# Nanobody replacements at a glyoxalase surface

The target was a glyoxalase from an Anaerolineae bacterium.

Target sequence: MFISGVHHIQLTAPPGCEPDARAFYIGLLGLDEIPKPRSLQDRGGVWFRTGNCDLHISPRENDTPPGTNWHVALRVKNAEALRRKLQEAGARIDPAPEIPGWKRFFGYDPFGNKLEFLEIA

Starting nanobody, numbered sequentially along the chain: QVQLQESGGGLVQAGGSLKLSCTASGLSISSYTMGWFRQIARKKREFVASISRYVGYENYLDSVKGRFIISRDDAKNTLYLQMNSLKPEDTAVYYCAATKFALFLKNAELYEYWGQGTQVTVSS

This is the structural model for those sequences.
């Protein structure tokens, strides 16, 4: 078998994004930051651990916003508590169509990246 | 030097409308989160609305949702607040403000640039 799993996911943000990325992904979502390799220290951006794979926020060289037809889905332990925390912090939140047995919603990071937050009991 | 200049305040009867403007110089509003705050005499500044840096998410004080509309015109470097269905309790000095942060935007302490304010008075 050639493919053994997903190693990481990369989302993009404008240059200078790092403080707002940390406020959202560490401050609101509770992720841990992980160090970038020394060879990439000059490139900007910030990397996080999500448990089973890593998430990279990388500066894009243009102002093209992310597309609206795709998203990353993140497992969460208490979707309603997170939804309220994000809403109180001013993040955009959208409802998601119901799937029986799933608690979920869509949220957006400050840069327009769409995220699904889901809790499956 | 960064300057924010509000205009468009005045006296209006309850139920009326006003549109506030804030023209910026020395910064590009497209690179900042822009907010409106208001102050009634001897009280702390109250968050009214914000439009976030990057993609422009809008946030509103609950008591003004559906009545006030924040917007910006990046080409004119101007922020707006359309205020509809005005009530006497909306009477205040309204301030334009700017910050580089994208979250926690109800906290006035995060805003590094402020205008001088424009008076809005709503009579019954």

Nothing was measured; all structures and effects on binding were computed predictions.

## CDR2 and CDR3 around target Asp20 and Pro110

The first variant changed binder arginine 53 to lysine and tyrosine 57 to phenylalanine, both in CDR2. Arg53 had only grazed target Asp20 and Pro110, while Tyr57 had rested against target Arg92, Tyr108 and Pro110 and hydrogen-bonded to the Asp109 backbone. Once both replacements were introduced, the predicted interaction strengthened, and they were carried forward. Lys53 formed a salt bridge with Asp20, and Phe57 kept the Arg92 and Tyr108 contacts. The charge pair may have outweighed the lost hydrogen bond, though neither replacement was tested alone.

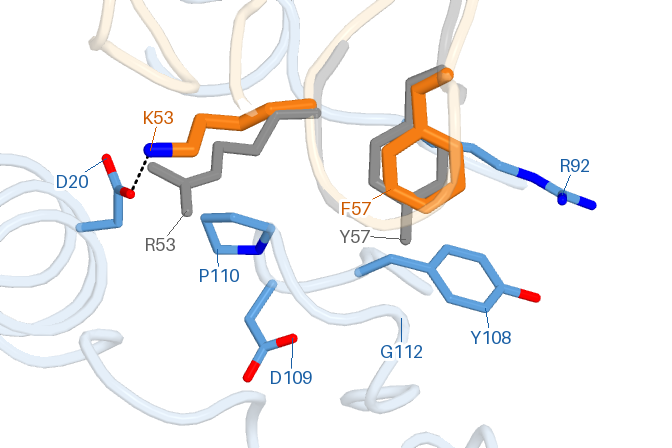
Arginine 53 to lysine and tyrosine 57 to phenylalanine near target Asp20, Arg92 and Tyr108, with old side chains gray, new ones orange and target residues blue. Throughout, dashed lines are the polar contacts of just the one model drawn; some don't hold up in repeat predictions, and the text doesn't count them.

In CDR3, binder phenylalanine 101, which brushed target Asp20, was changed to serine. With this replacement, engagement was expected to be about that of the best design so far, and it was not kept. Ser101 was equally peripheral, suggesting that the ring had contributed little.

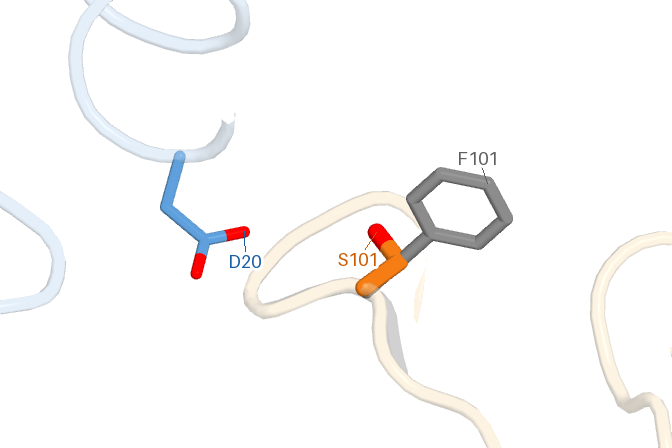
Phenylalanine 101 to serine beside target Asp20.

Binder alanine 102 was changed to tyrosine. The alanine had nestled against target Asp20 and Pro110, its backbone hydrogen-bonded to Asp20. Introducing tyrosine decreased the predicted affinity. Tyr102 also reached target Ala23, but the hydrogen bond disappeared and binder Leu103 lost target Phe24. The bulky ring probably displaced the loop.

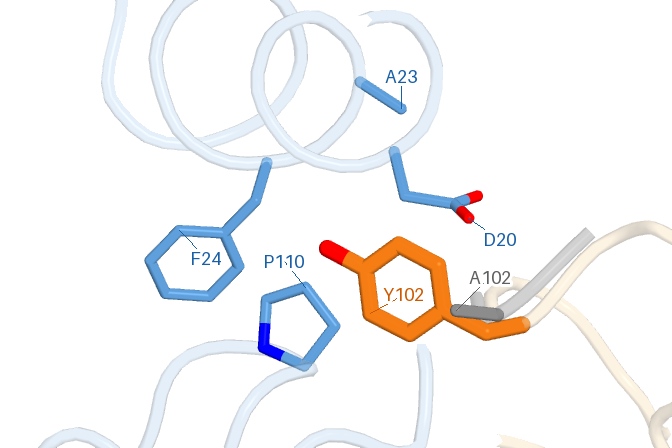
Alanine 102 to tyrosine among target Asp20, Ala23, Phe24 and Pro110.

In CDR2, binder valine 55, which lay against target Phe111 and Gly112, was changed to leucine. Relative to the best design so far, modelled binding deteriorated sharply. Leu55 kept those neighbors and added target Pro65, so the contacts did not explain the loss. The shorter, beta-branched valine may have fitted the loop better.

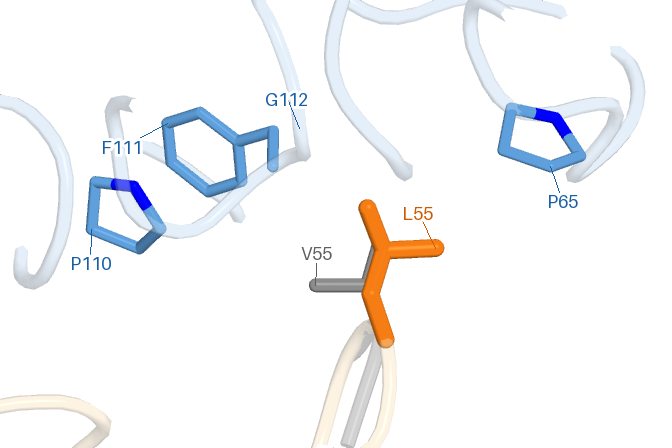
Valine 55 to leucine near target Pro65, Phe111 and Gly112.

The next variant changed binder phenylalanine 57 to methionine and lysine 100 to arginine. Phe57 had leaned on target Arg92 and Tyr108, while Lys100 in CDR3 had scarcely reached target Asp20. Following these replacements, the complex was predicted to be less stable. Both new residues had the same partners as before, leaving the cause unclear. Flexible methionine may have matched the flat arginine and tyrosine groups less well than a ring.

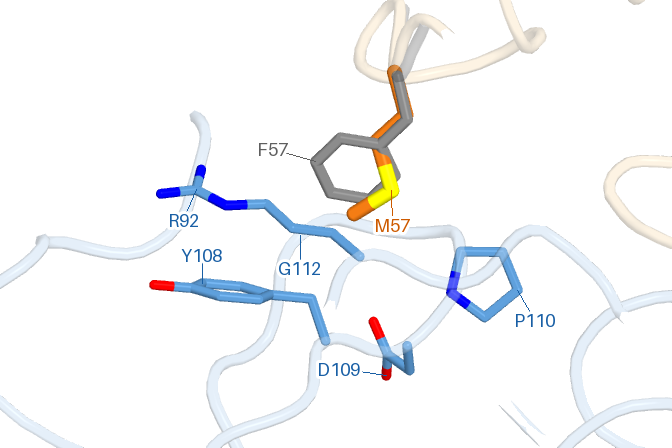
Phenylalanine 57 to methionine beside target Arg92 and Tyr108.

## The hydrophobic patch near target Leu28

Binder leucine 103 in CDR3 was changed to isoleucine. The leucine had contacted Ala23, Phe24 and Leu28 on a helical part of the target. With isoleucine in place, predicted engagement was roughly preserved, and leucine stayed. Ile103 gave up Phe24 but gained target Ala89 and Ala91, apparently an even exchange of nonpolar surface.

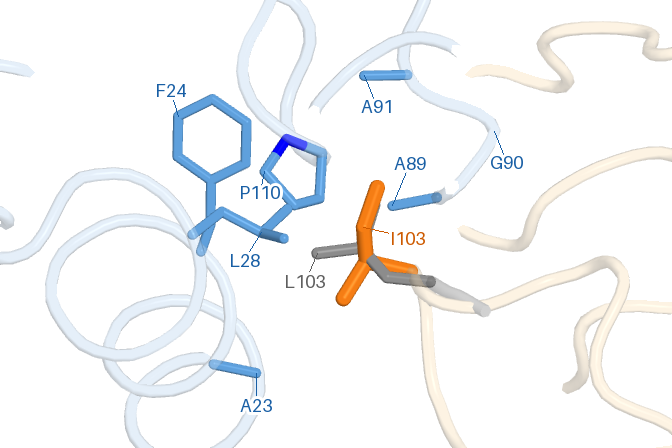
Leucine 103 to isoleucine among target Ala23, Phe24, Leu28, Ala89 and Ala91.

## The CDR2 face and neighboring CDR1

Binder tyrosine 54 to phenylalanine was combined with phenylalanine 57 to threonine. Tyr54 had sat among target Pro14, Asp20, Pro110 and Phe111, hydrogen-bonding to Asp20, and Phe57 had covered target Arg92 and Tyr108. Introducing the pair greatly decreased the computed affinity. Phe54, lacking the hydroxyl, lost the hydrogen bond and also Pro110, while the small Thr57 reached only Arg92. Either loss could have been responsible.

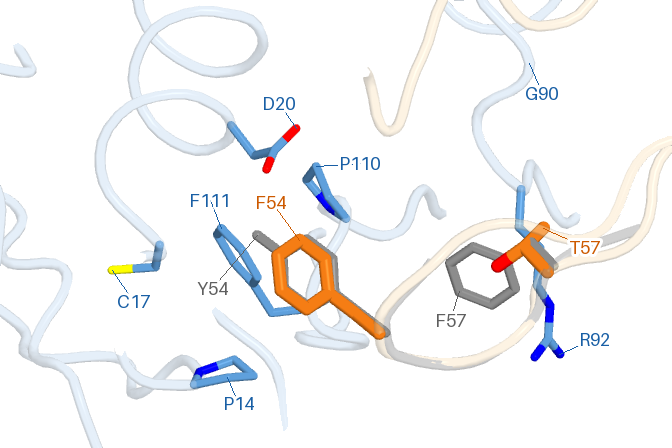
Tyrosine 54 to phenylalanine and phenylalanine 57 to threonine near target Pro14, Asp20, Arg92 and Phe111.

Binder serine 52, a CDR2 residue with no consistent target contact, was changed to asparagine. Against the best design so far, predicted binding improved, and Asn52 was carried forward. It hydrogen-bonded to the backbone of target Pro110. The longer amide side chain probably spanned a gap that serine could not.

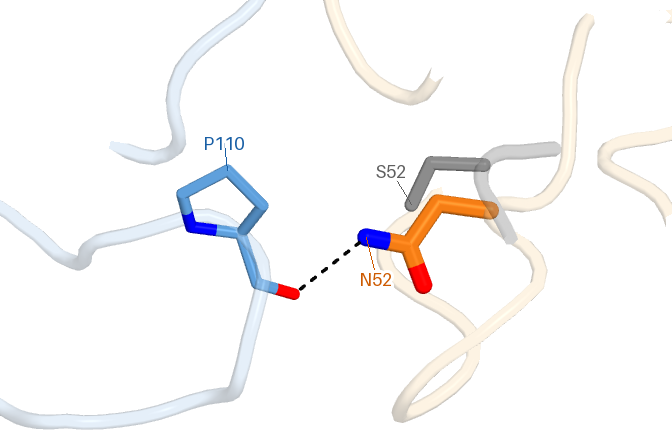
Serine 52 to asparagine beside target Pro110.

In CDR1, binder serine 31, which had no lasting contact with the target, was changed to arginine. Following the replacement, the modelled complex was about equally stable, and serine was retained. Arg31 found no steady partner either, so the position seemed too remote for even a long side chain to help.

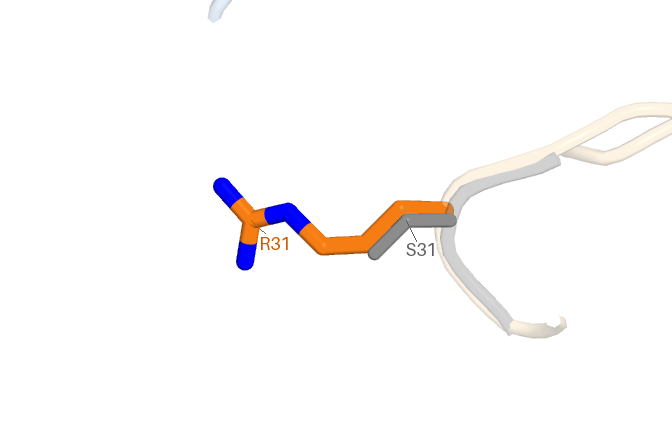
Serine 31 to arginine, with no target residue near enough to be drawn.

Another variant changed binder phenylalanine 57 back to tyrosine and phenylalanine 101 to lysine. Phe57 by then touched target Gly112 as well as Arg92 and Tyr108, and Phe101 skimmed target Asp20. Once both were introduced, the predicted interaction weakened. Tyr57 lost Gly112 without recovering its original hydrogen bond, and Lys101 made no salt bridge with Asp20. An unpaired hydroxyl may have been costly, but the lysine could not be excluded as the cause.

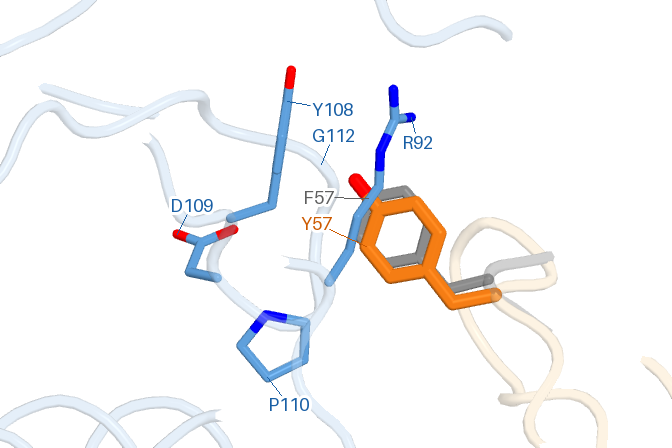
Phenylalanine 57 to tyrosine near target Arg92, Tyr108, Asp109 and Gly112.

Binder tyrosine 54 was changed to histidine. The tyrosine had hydrogen-bonded to target Asp20 while pressing against it and Pro14, Pro110 and Phe111. With histidine there, engagement was expected to be severely impaired. His54 kept the hydrogen bond but no longer packed against Pro14 or Asp20, and binder Asn52 lost its bond to Pro110. Together with the phenylalanine variant, this suggested that the site needed both tyrosine's larger ring and its hydroxyl.

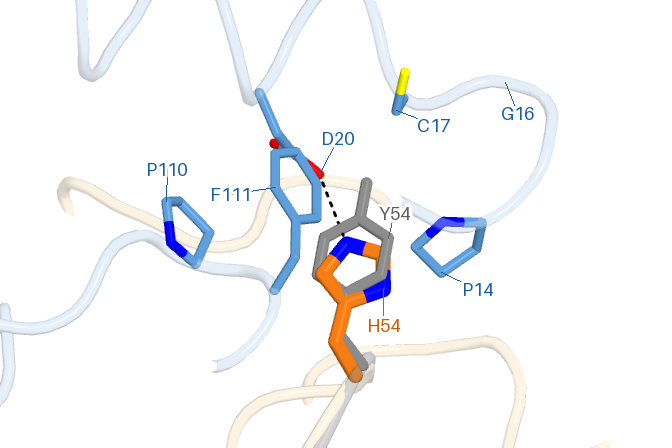
Tyrosine 54 to histidine among target Pro14, Asp20, Pro110 and Phe111.

## CDR3 and CDR2 from target Gly90 to Asp20

In CDR3, binder leucine 105, which made no regular target contact, was changed to proline. Introducing proline increased the predicted affinity, and it was carried forward. Pro105 settled against target Gly90, whose lack of a side chain allows close approach. Proline's ring may also have stiffened the loop beside binder Phe104, which shared a backbone hydrogen bond with target Ala89.

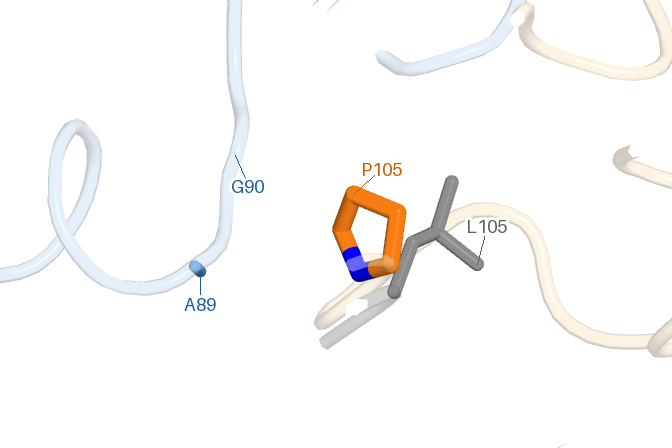
Leucine 105 to proline beside target Ala89 and Gly90.

Binder alanine 102 to arginine was paired with leucine 103 to tyrosine. Ala102 had touched target Asp20 and Pro110, with its backbone bonded to Asp20, and Leu103 had contacted target Ala23, Phe24, Leu28 and Pro110. Relative to the best design so far, computed binding deteriorated greatly. Arg102 gained a salt bridge with Asp20, but the backbone bond vanished and both positions lost Pro110. The added charge apparently could not compensate for a poorer fit of the enlarged pair.

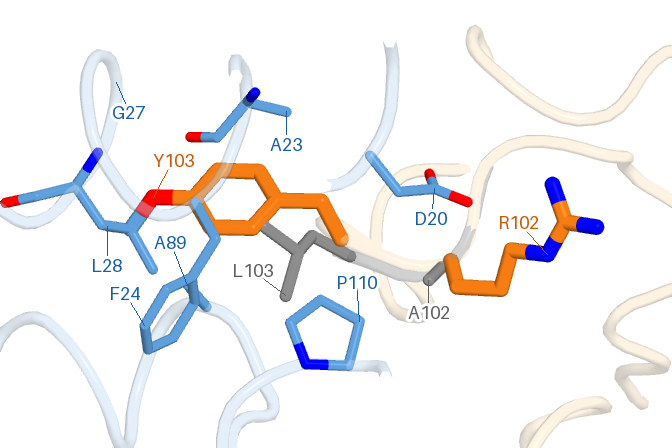
Alanine 102 to arginine and leucine 103 to tyrosine near target Asp20, Ala23, Phe24, Leu28 and Pro110.

Binder phenylalanine 57, lying across target Arg92, Tyr108 and Gly112, was changed to arginine. Following this replacement, the complex was predicted to be far less stable. Arg57 touched only Arg92, and binder Asn52 lost its hydrogen bond to target Pro110. Lost ring packing and repulsion between the arginines were plausible causes.

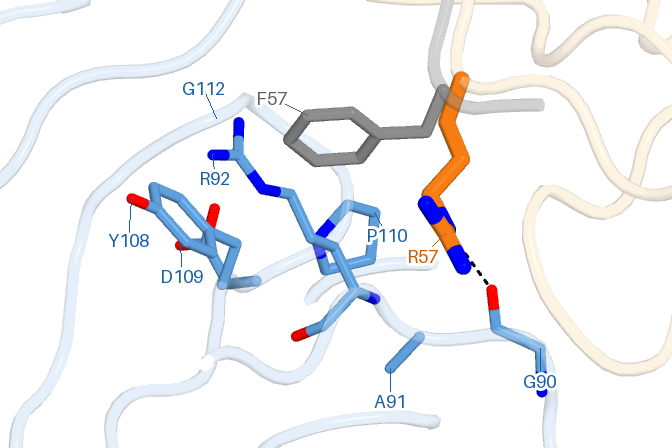
Phenylalanine 57 to arginine near target Arg92, Tyr108, Pro110 and Gly112.

The next variant changed binder asparagine 52 to methionine and leucine 103 to valine. Asn52 had bonded to the target Pro110 backbone, and Leu103 had spanned target Ala23, Phe24, Leu28 and Pro110. Once the two were introduced, the modelled interaction weakened. Met52, whose side chain cannot donate a hydrogen bond, had no stable contact, and the shorter Val103 reached only Leu28. Both losses may have contributed.

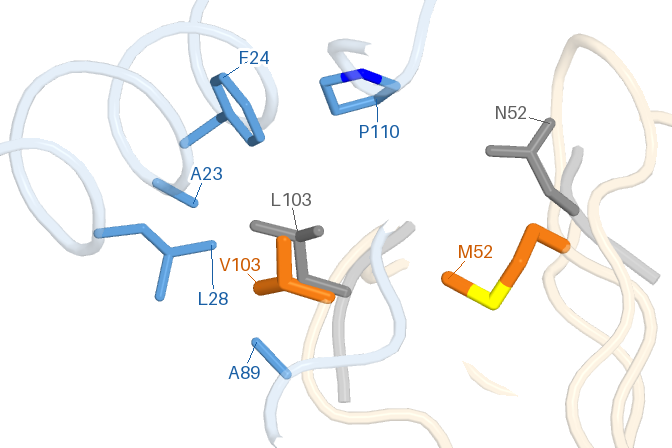
Asparagine 52 to methionine and leucine 103 to valine near target Ala23, Phe24, Leu28 and Pro110.

Binder phenylalanine 101, in glancing contact with target Asp20, was changed to tyrosine. With this replacement, engagement was expected to remain much the same, and phenylalanine stayed. Tyr101 likewise only brushed Asp20, so its hydroxyl seemed to find no useful partner.

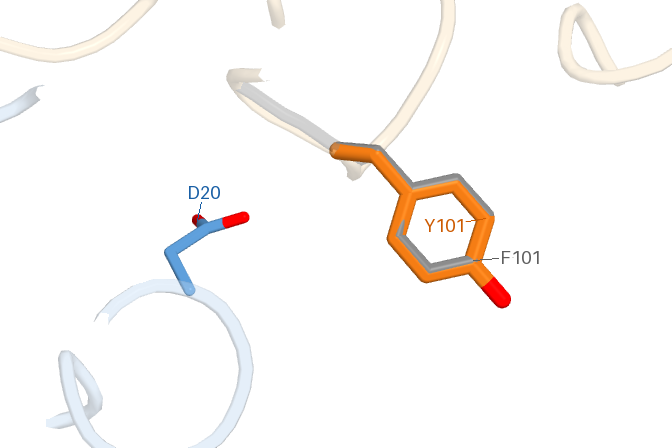
Phenylalanine 101 to tyrosine beside target Asp20.

## The whole interface

The best design overall carried serine 52 to asparagine, arginine 53 to lysine, tyrosine 57 to phenylalanine and leucine 105 to proline. It was predicted to bind far better than the starting nanobody, with a confidently modelled interface.

Final sequence: QVQLQESGGGLVQAGGSLKLSCTASGLSISSYTMGWFRQIARKKREFVASINKYVGFENYLDSVKGRFIISRDDAKNTLYLQMNSLKPEDTAVYYCAATKFALFPKNAELYEYWGQGTQVTVSS

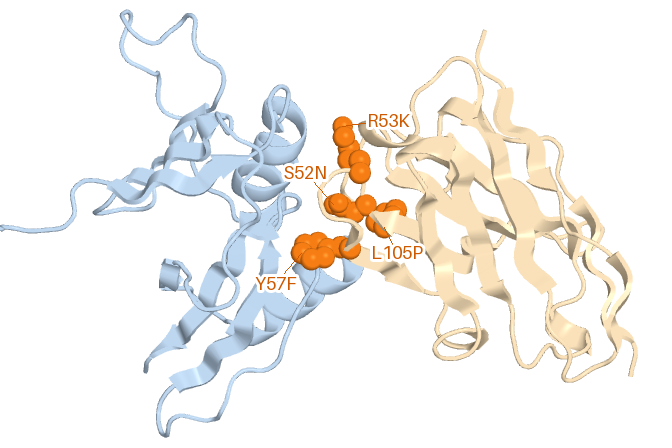
The final complex, with the target pale blue, the binder pale orange and side chains that differ from the start as orange spheres.

The predictions favored a binder that gripped through CDR2 and CDR3. Target Asp20 was best met by a salt bridge from binder Lys53, the hydroxyl of Tyr54 and the backbone of a small Ala102. Nonpolar packing favored a compact valine at binder position 55, a phenyl ring at 57, and leucine or isoleucine at 103. Binder Asn52 supplied a donor for the target backbone, and Pro105 fitted against target Gly90. Binder Asn59 and Phe104 also bonded to the target backbone but were never varied.

The predictions disfavored extra bulk at binder positions 55 and 102, histidine at 54 and arginine at 57. Combined replacements also argued, less directly, against removing the hydroxyl at 54, the ring at 57 or the donor at 52, and against valine or tyrosine at 103. Single replacements at positions 31 and 101 offered no predicted gain.